The target is a NADAR domain-containing protein from Gammaproteobacteria.

Target sequence: MFQHDTLLEKALSFSRFDASHWLSPCVLRPFQLDGHTWPTAEHYLQANLVASAALADKIRQAASGEQAHALGSPWYRRKRKDWKNLRRVLMTRALYTQTMTHPDIKDALLETGDQHIVETSLYDHYWGIARDQRGENILGKVWMGVRDKIRADAGKTPAQSTVKEQRE

Starting minibinder sequence: QPLTPAQRRSLEFTAEMRRRMDARARRRAAGGGDAEVEAEAEAEEEEDEREINRFDDEMLSAAEREGPPLLRFLLYN

A model of the two together, with the target as the first chain:
């Protein structure tokens, strides 16, 4: 309780569906993953959680991340087996790939240092902290994990120019 | 605040889908793995999926006309 209140006061906050915020999975920052171009991370998540390939294609073509979510998230949609365990991995893949595709997002994320990142949706106890501030904040944890991975990779032998030339 | 017609339509559709899913689950449980019972349930699910797709198009079109409040209602309900 007390420690959580202090972290929230200094946290970088965002809303999942605020498409104007660079932390939002609904921000329009296209990336390529798994053989497709995805307009937003939310498109990738929702298309890969549903069981139907036809629905997945419809979701991929949605006009916005919000519309992609509205298509895929209703409880009556048939989901892939074990989808609740897949959703964090899928979001992590999408946000990491988006971040590595867009240098301005990568730089902004690294500039946050060790700041706590919090998703503030009122009703989502999995992705955010929810209204009662007791949610798991998985979306914030995914972002902080992506930040840690990028930082760790940057600390590895970047001066090996021979390796880069071999890849070209 | 009273529900708009589109919001009411969405809640009614969702409730109907719940009733159909619950009824299918009961029939599957009573059927004990019977192949005909499973085939009928799968056919119903395919028909429901087509109806859901039409509903999605209806609701997204309504959200374009009515603006952000309906889209946010669909996101959270």
């Amino acid at each position: 309780m007390f420690q959580h209140d202090t972290l929230l006061e200094k946290a970088l906050s965002f809303s999942r569906f605020d498409a104007s915020h660079w932390l939002s999975p609904c921000v329009l920052r296209p990336f390529q993953l798994d053989g497709h171009t995805w307009p937003t991370a939310e498109h990738y998540l929702q298309a890969n959680l549903v069981a139907s390939a036809a629905l997945a294609d419809k979701i991929r073509q949605a006009a916005s991340g919000e519309q992609a979510h509205a298509l895929g998230s209703p409880w009556y949609r048939r989901k892939r087996k074990d989808w609740k365990n897949l959703r964090r991995v899928l979001m992590t893949r999408a946000l990491y790939t988006q971040t590595m595709t867009h240098p301005d997002i990568k730089d902004a994320l690294l500039e946050t240092g060790d700041q706590h990142i919090v998703e503030t949706s009122l009703y989502d106890h999995y992705w955010g902290i929810a209204r009662d501030q007791r949610g798991e904040n998985i979306l914030g944890k995914v972002w902080m994990g992506v930040r840690d991975k990028i930082r760790a990779d940057a600390g590895k032998t970047p001066a090996q120019s021979t390796v880069k030339e071999q890849r070209e | 605040q009273p529900l708009t017609p589109a919001q009411r339509r969405s809640l009614e559709f969702t409730a109907e889908m719940r009733r159909r899913m619950d009824a299918r689950a009961r029939r599957r449980a009573a059927g004990g793995g019977d192949a005909e019972v499973e085939a009928e349930a799968e056919a119903e699910e395919e028909e429901d999926e087509r109806e859901i797709n039409r509903f999605d198009d209806e609701m997204l079109s309504a959200a374009e006309r009515e603006g952000p409040p309906l889209l946010r209602f669909l996101l959270y309900n």

Every structure and effect on binding here is a prediction model's presumably reasonable guess, and none has been measured.

## Leucine at 49

What does E to L at position 49 do, given that this glutamate on binder helix 2 only grazes target S52?

The mutation brings a large predicted loss, and the candidate cannot be placed reliably on the target. So faint a contact does not explain this. The starting design remains the parent, the design that receives the next mutation.

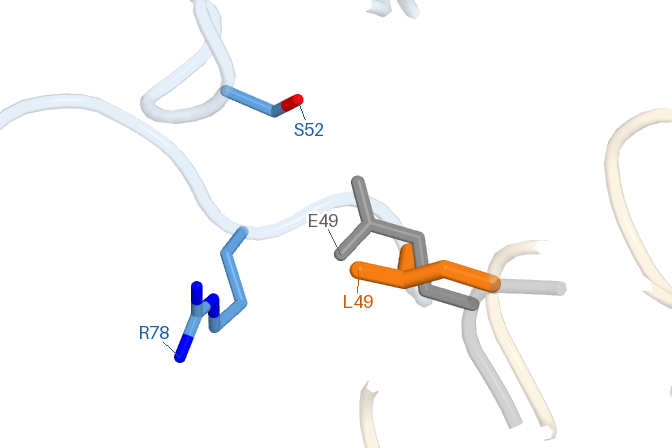
E to L at position 49, with the old side chain gray, the new one orange, and target S52 and R78 blue. Only one of the repeated predictions is pictured each time, with dashes for its possible hydrogen bonds; some don't hold up in repeat predictions, and the text doesn't count them.

## Asparagine at 75

Binder L75, on helix 3, rests against target F17, E66, H69 and A70. What follows from L to N at position 75?

A predicted loss follows, so the parent stays. The binding pose becomes uncertain, perhaps because a short, polar amide covers the ring of target F17 poorly.

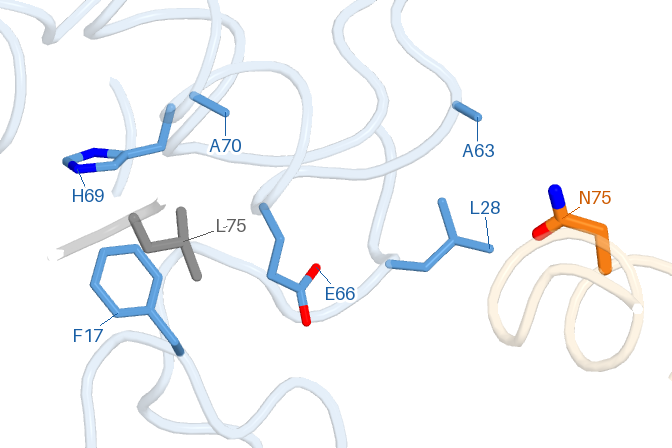
L to N at position 75, overlaid on the parent's pose near target F17, E66, H69 and A70.

## Glutamine at 75

How does L to Q at position 75 fare, putting a longer amide where leucine meets those same four target residues?

This is also a predicted loss, and leucine stays. With neither amide giving a dependable pose, the patch seems to prefer a nonpolar partner.

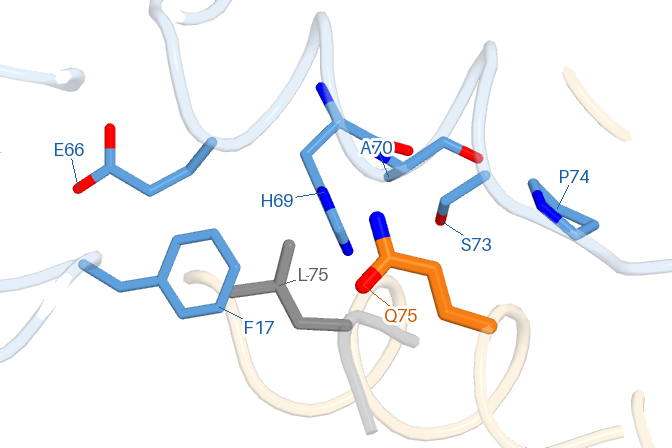
L to Q at position 75, overlaid on the parent's pose near target F17, E66, H69 and A70.

## Isoleucine at 75

What about L to I at position 75, which moves the branch point of the side chain facing that patch?

The candidate shows a predicted gain and becomes the parent. Isoleucine keeps target F17, E66 and H69 but gives up A70, while binder L71 picks up target Q67. The new shape may seat helix 3 better while preserving nonpolar packing.

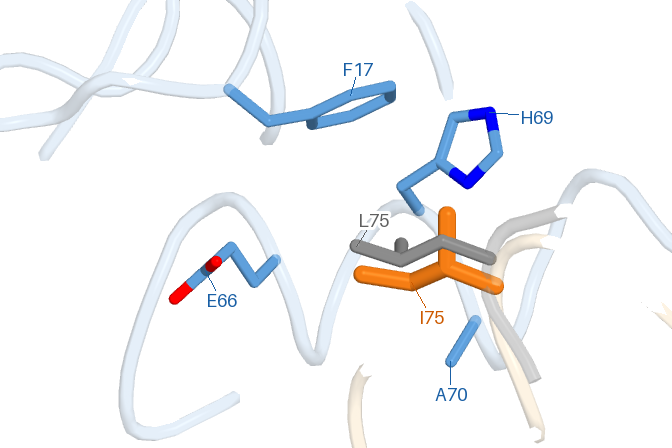
L to I at position 75, with target F17, E66, H69 and A70.

## Glutamine at 52

On helix 2, binder I52 leans on target Y76. What comes of I to Q at position 52?

The result is a predicted gain, and the mutation is carried forward. Glutamine still touches target Y76, and now binder F13 does too. A polar tip may suit this spot, or the benefit may come from the added aromatic contact.

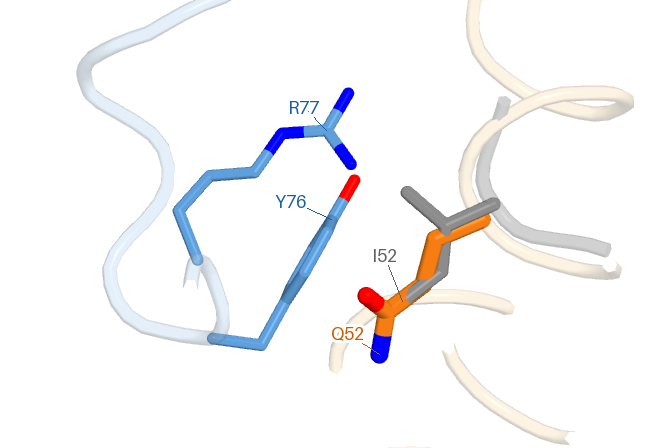
I to Q at position 52, with target Y76 and R77.

## Methionine at 18

Binder R18, on helix 1, lies against target W75. How does R to M at position 18 affect the design?

It causes a large predicted loss and is dropped. No trustworthy pose emerges. Arginine's flat, positive tip can interact favorably with a tryptophan ring, which may be what methionine fails to replace.

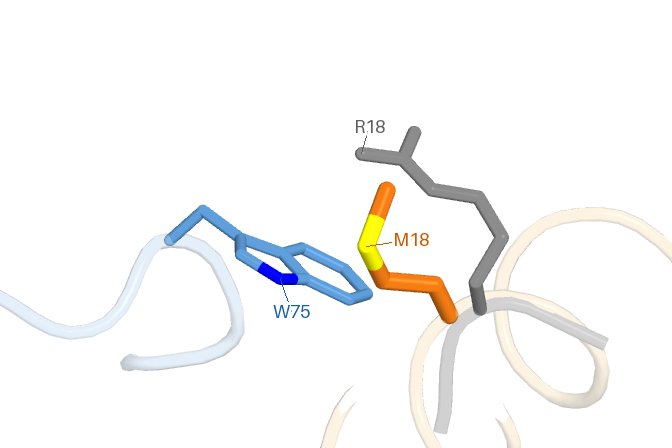
R to M at position 18, overlaid on the parent's pose beside target W75.

## Phenylalanine at 74

What happens with L to F at position 74, where the helix 3 leucine just brushes target A70?

The predicted loss is large, leaving the parent unchanged. The binder's placement becomes doubtful. The light contact offers little explanation, though a bulky ring might disturb the binder's own packing.

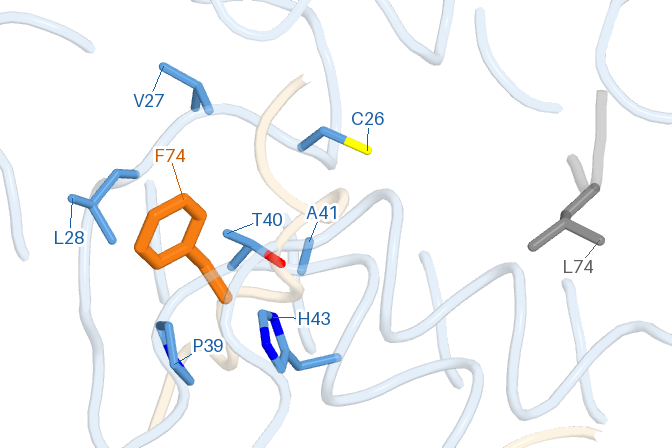
L to F at position 74, overlaid on the parent's pose, with target residues including C26, V27, L28 and H43.

## Valine at 71

Binder L71, on helix 3, contacts target E66 and Q67. Where does L to V at position 71 lead?

It leads to a predicted gain and a new parent. Valine touches the same residues, so the contacts alone give no reason. A compact side chain may simply fit more easily against the target helix.

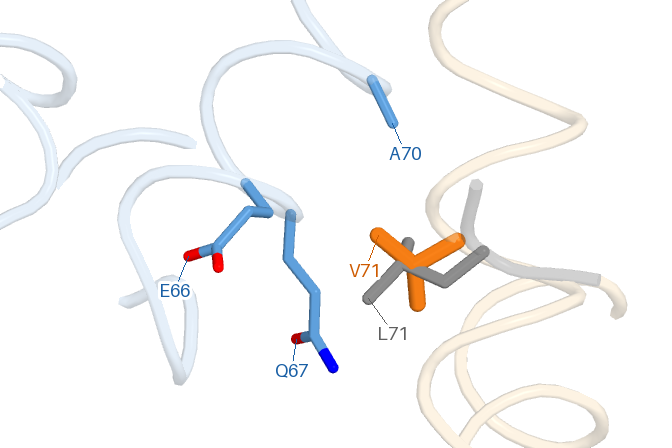
L to V at position 71, with target E66, Q67 and A70.

## Glutamate at 56

Binder D56, on helix 2, touches target L71 and forms a salt bridge with target R77. What is the effect of D to E at position 56?

A large predicted loss keeps aspartate in place. The candidate has no reliable pose despite retaining the charge, suggesting that the extra methylene upsets the salt bridge or the packing beside it.

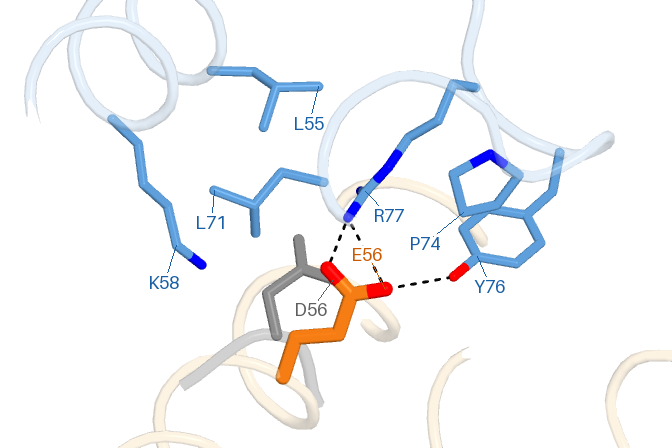
D to E at position 56, with target residues including K58, L71 and R77.

## Asparagine at 57

Next along helix 2, binder D57 makes a salt bridge with target K58. How does D to N at position 57 turn out?

The candidate is set aside with a large predicted loss. How it would dock is unclear. Asparagine is close to aspartate in size but neutral, so the missing charge is the likely cause.

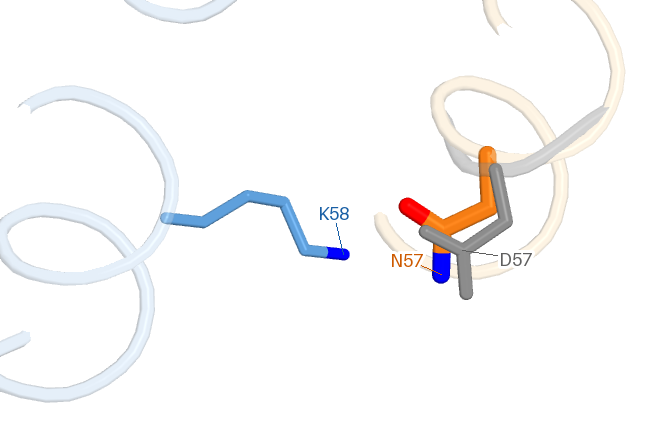
D to N at position 57, overlaid on the parent's pose beside target K58.

## Lysine at 60

What does L to K at position 60 do where the binder's helix 2 leucine meets target L71?

It produces a large predicted loss, and the parent stands. No convincing complex forms in the model. Lysine probably spoils a nonpolar contact, since its charge is costly to shield from water.

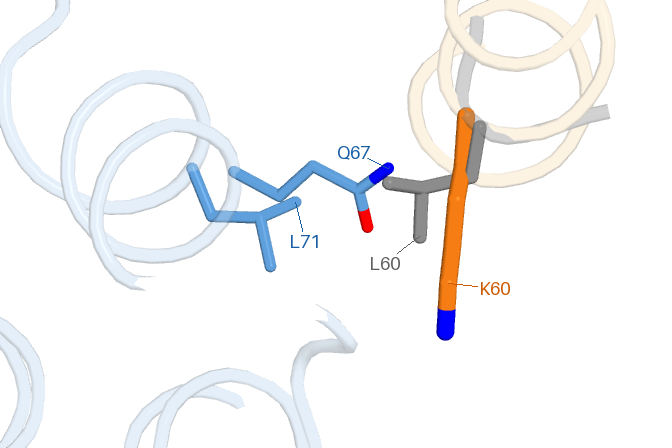
L to K at position 60, overlaid on the parent's pose near target Q67 and L71.

## Tryptophan at 71

Binder V71 sits against target E66 and Q67. How does V to W at position 71 compare?

Valine is retained, as the predicted loss is large. Tryptophan touches target Q67 but not E66, and binder N53 loses a hydrogen bond to target K58. The big ring may shift the binder, consistent with valine outdoing leucine here.

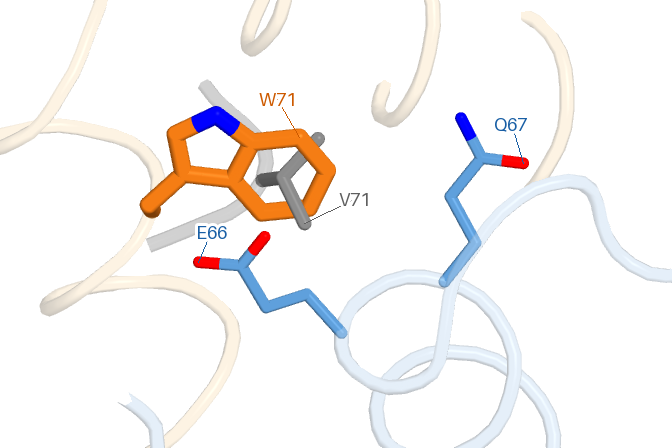
V to W at position 71, with target E66 and Q67.

## Valine at 75

Binder I75 nestles against target F17, E66 and H69. What results from I to V at position 75?

This mutation gives a large predicted loss and is not kept. The pose is unresolved. Valine is nonpolar and branched like isoleucine but one carbon smaller, so the patch apparently needs enough reach as well.

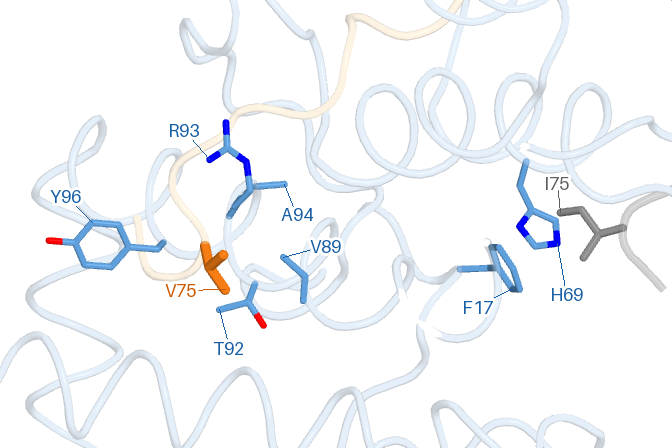
I to V at position 75, overlaid on the parent's pose, with target residues including F17 and H69.

## Proline at 74

Given binder L74's marginal contact with target A70, what does L to P at position 74 bring?

It brings a large predicted loss, and leucine remains. The model cannot settle on a placement. Proline may distort helix 3, and since phenylalanine also fares badly, leucine could be supporting the binder's fold.

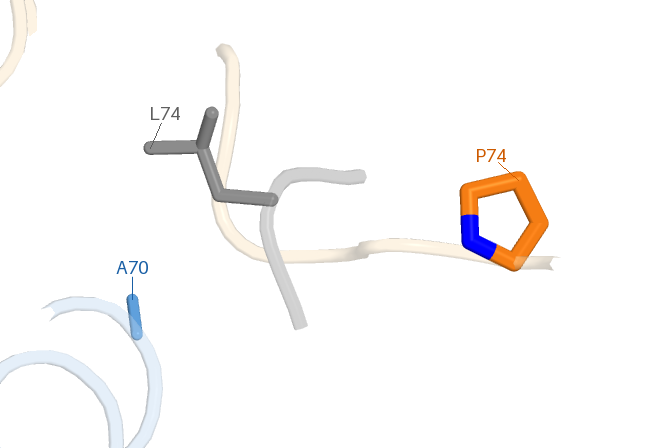
L to P at position 74, overlaid on the parent's pose beside target A70.

## Serine at 53

Binder N53, on helix 2, hydrogen-bonds to target K58, including through backbone atoms. How does N to S at position 53 fare?

A predicted gain makes this candidate the parent. Serine preserves the same bonding, so the contacts leave the gain unexplained. Its smaller side chain may be easier to accommodate.

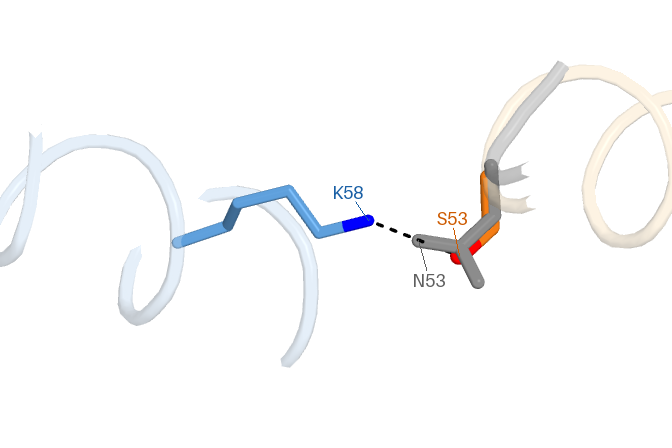
N to S at position 53, with target K58.

## What the predictions favor

The best design combines Q52, S53, V71 and I75, for a large predicted gain over the start.

Its sequence: QPLTPAQRRSLEFTAEMRRRMDARARRRAAGGGDAEVEAEAEAEEEEDEREQSRFDDEMLSAAEREGPPLVRFLIYN

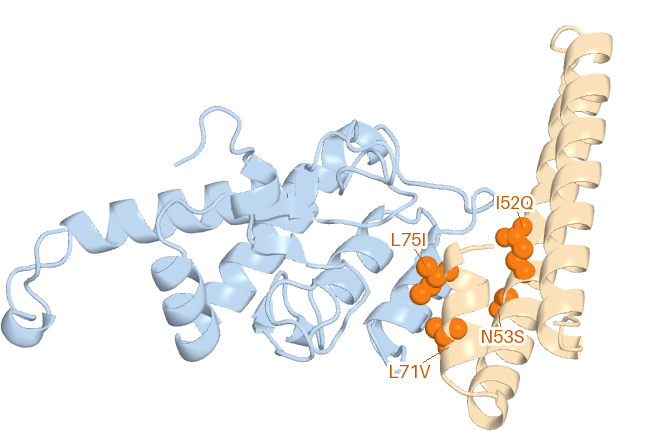
The final complex, with the target pale blue, the binder pale orange, and side chains that differ from the start as orange spheres.

On binder helix 1, the modelled interface uses F13, T14, M17, R18 and M21 to cover target W75 and Y76. Only position 18 is tested there, and arginine is favored over methionine.

On helix 2, the predictions favor acids facing the target's basic residues: aspartate at 56 for R77, aspartate at 57 for K58, and glutamate at 49 for R78. That last salt bridge, seen in the final complex, may explain the predicted loss with leucine at 49. Glutamine suits position 52, serine suits 53, and leucine at 60 suits target L71.

On helix 3, they favor compact valine at 71 against target E66 and Q67, leucine at 74, and isoleucine at 75 against target F17, E66 and H69. Binder Y76 touches target Y123 but is untested.

In the binder, the predictions argue against removing charge at 18, 49 or 57, lengthening the acid at 56, lysine at 60, large rings at 71 or 74, proline at 74, and amides or the shorter valine at 75.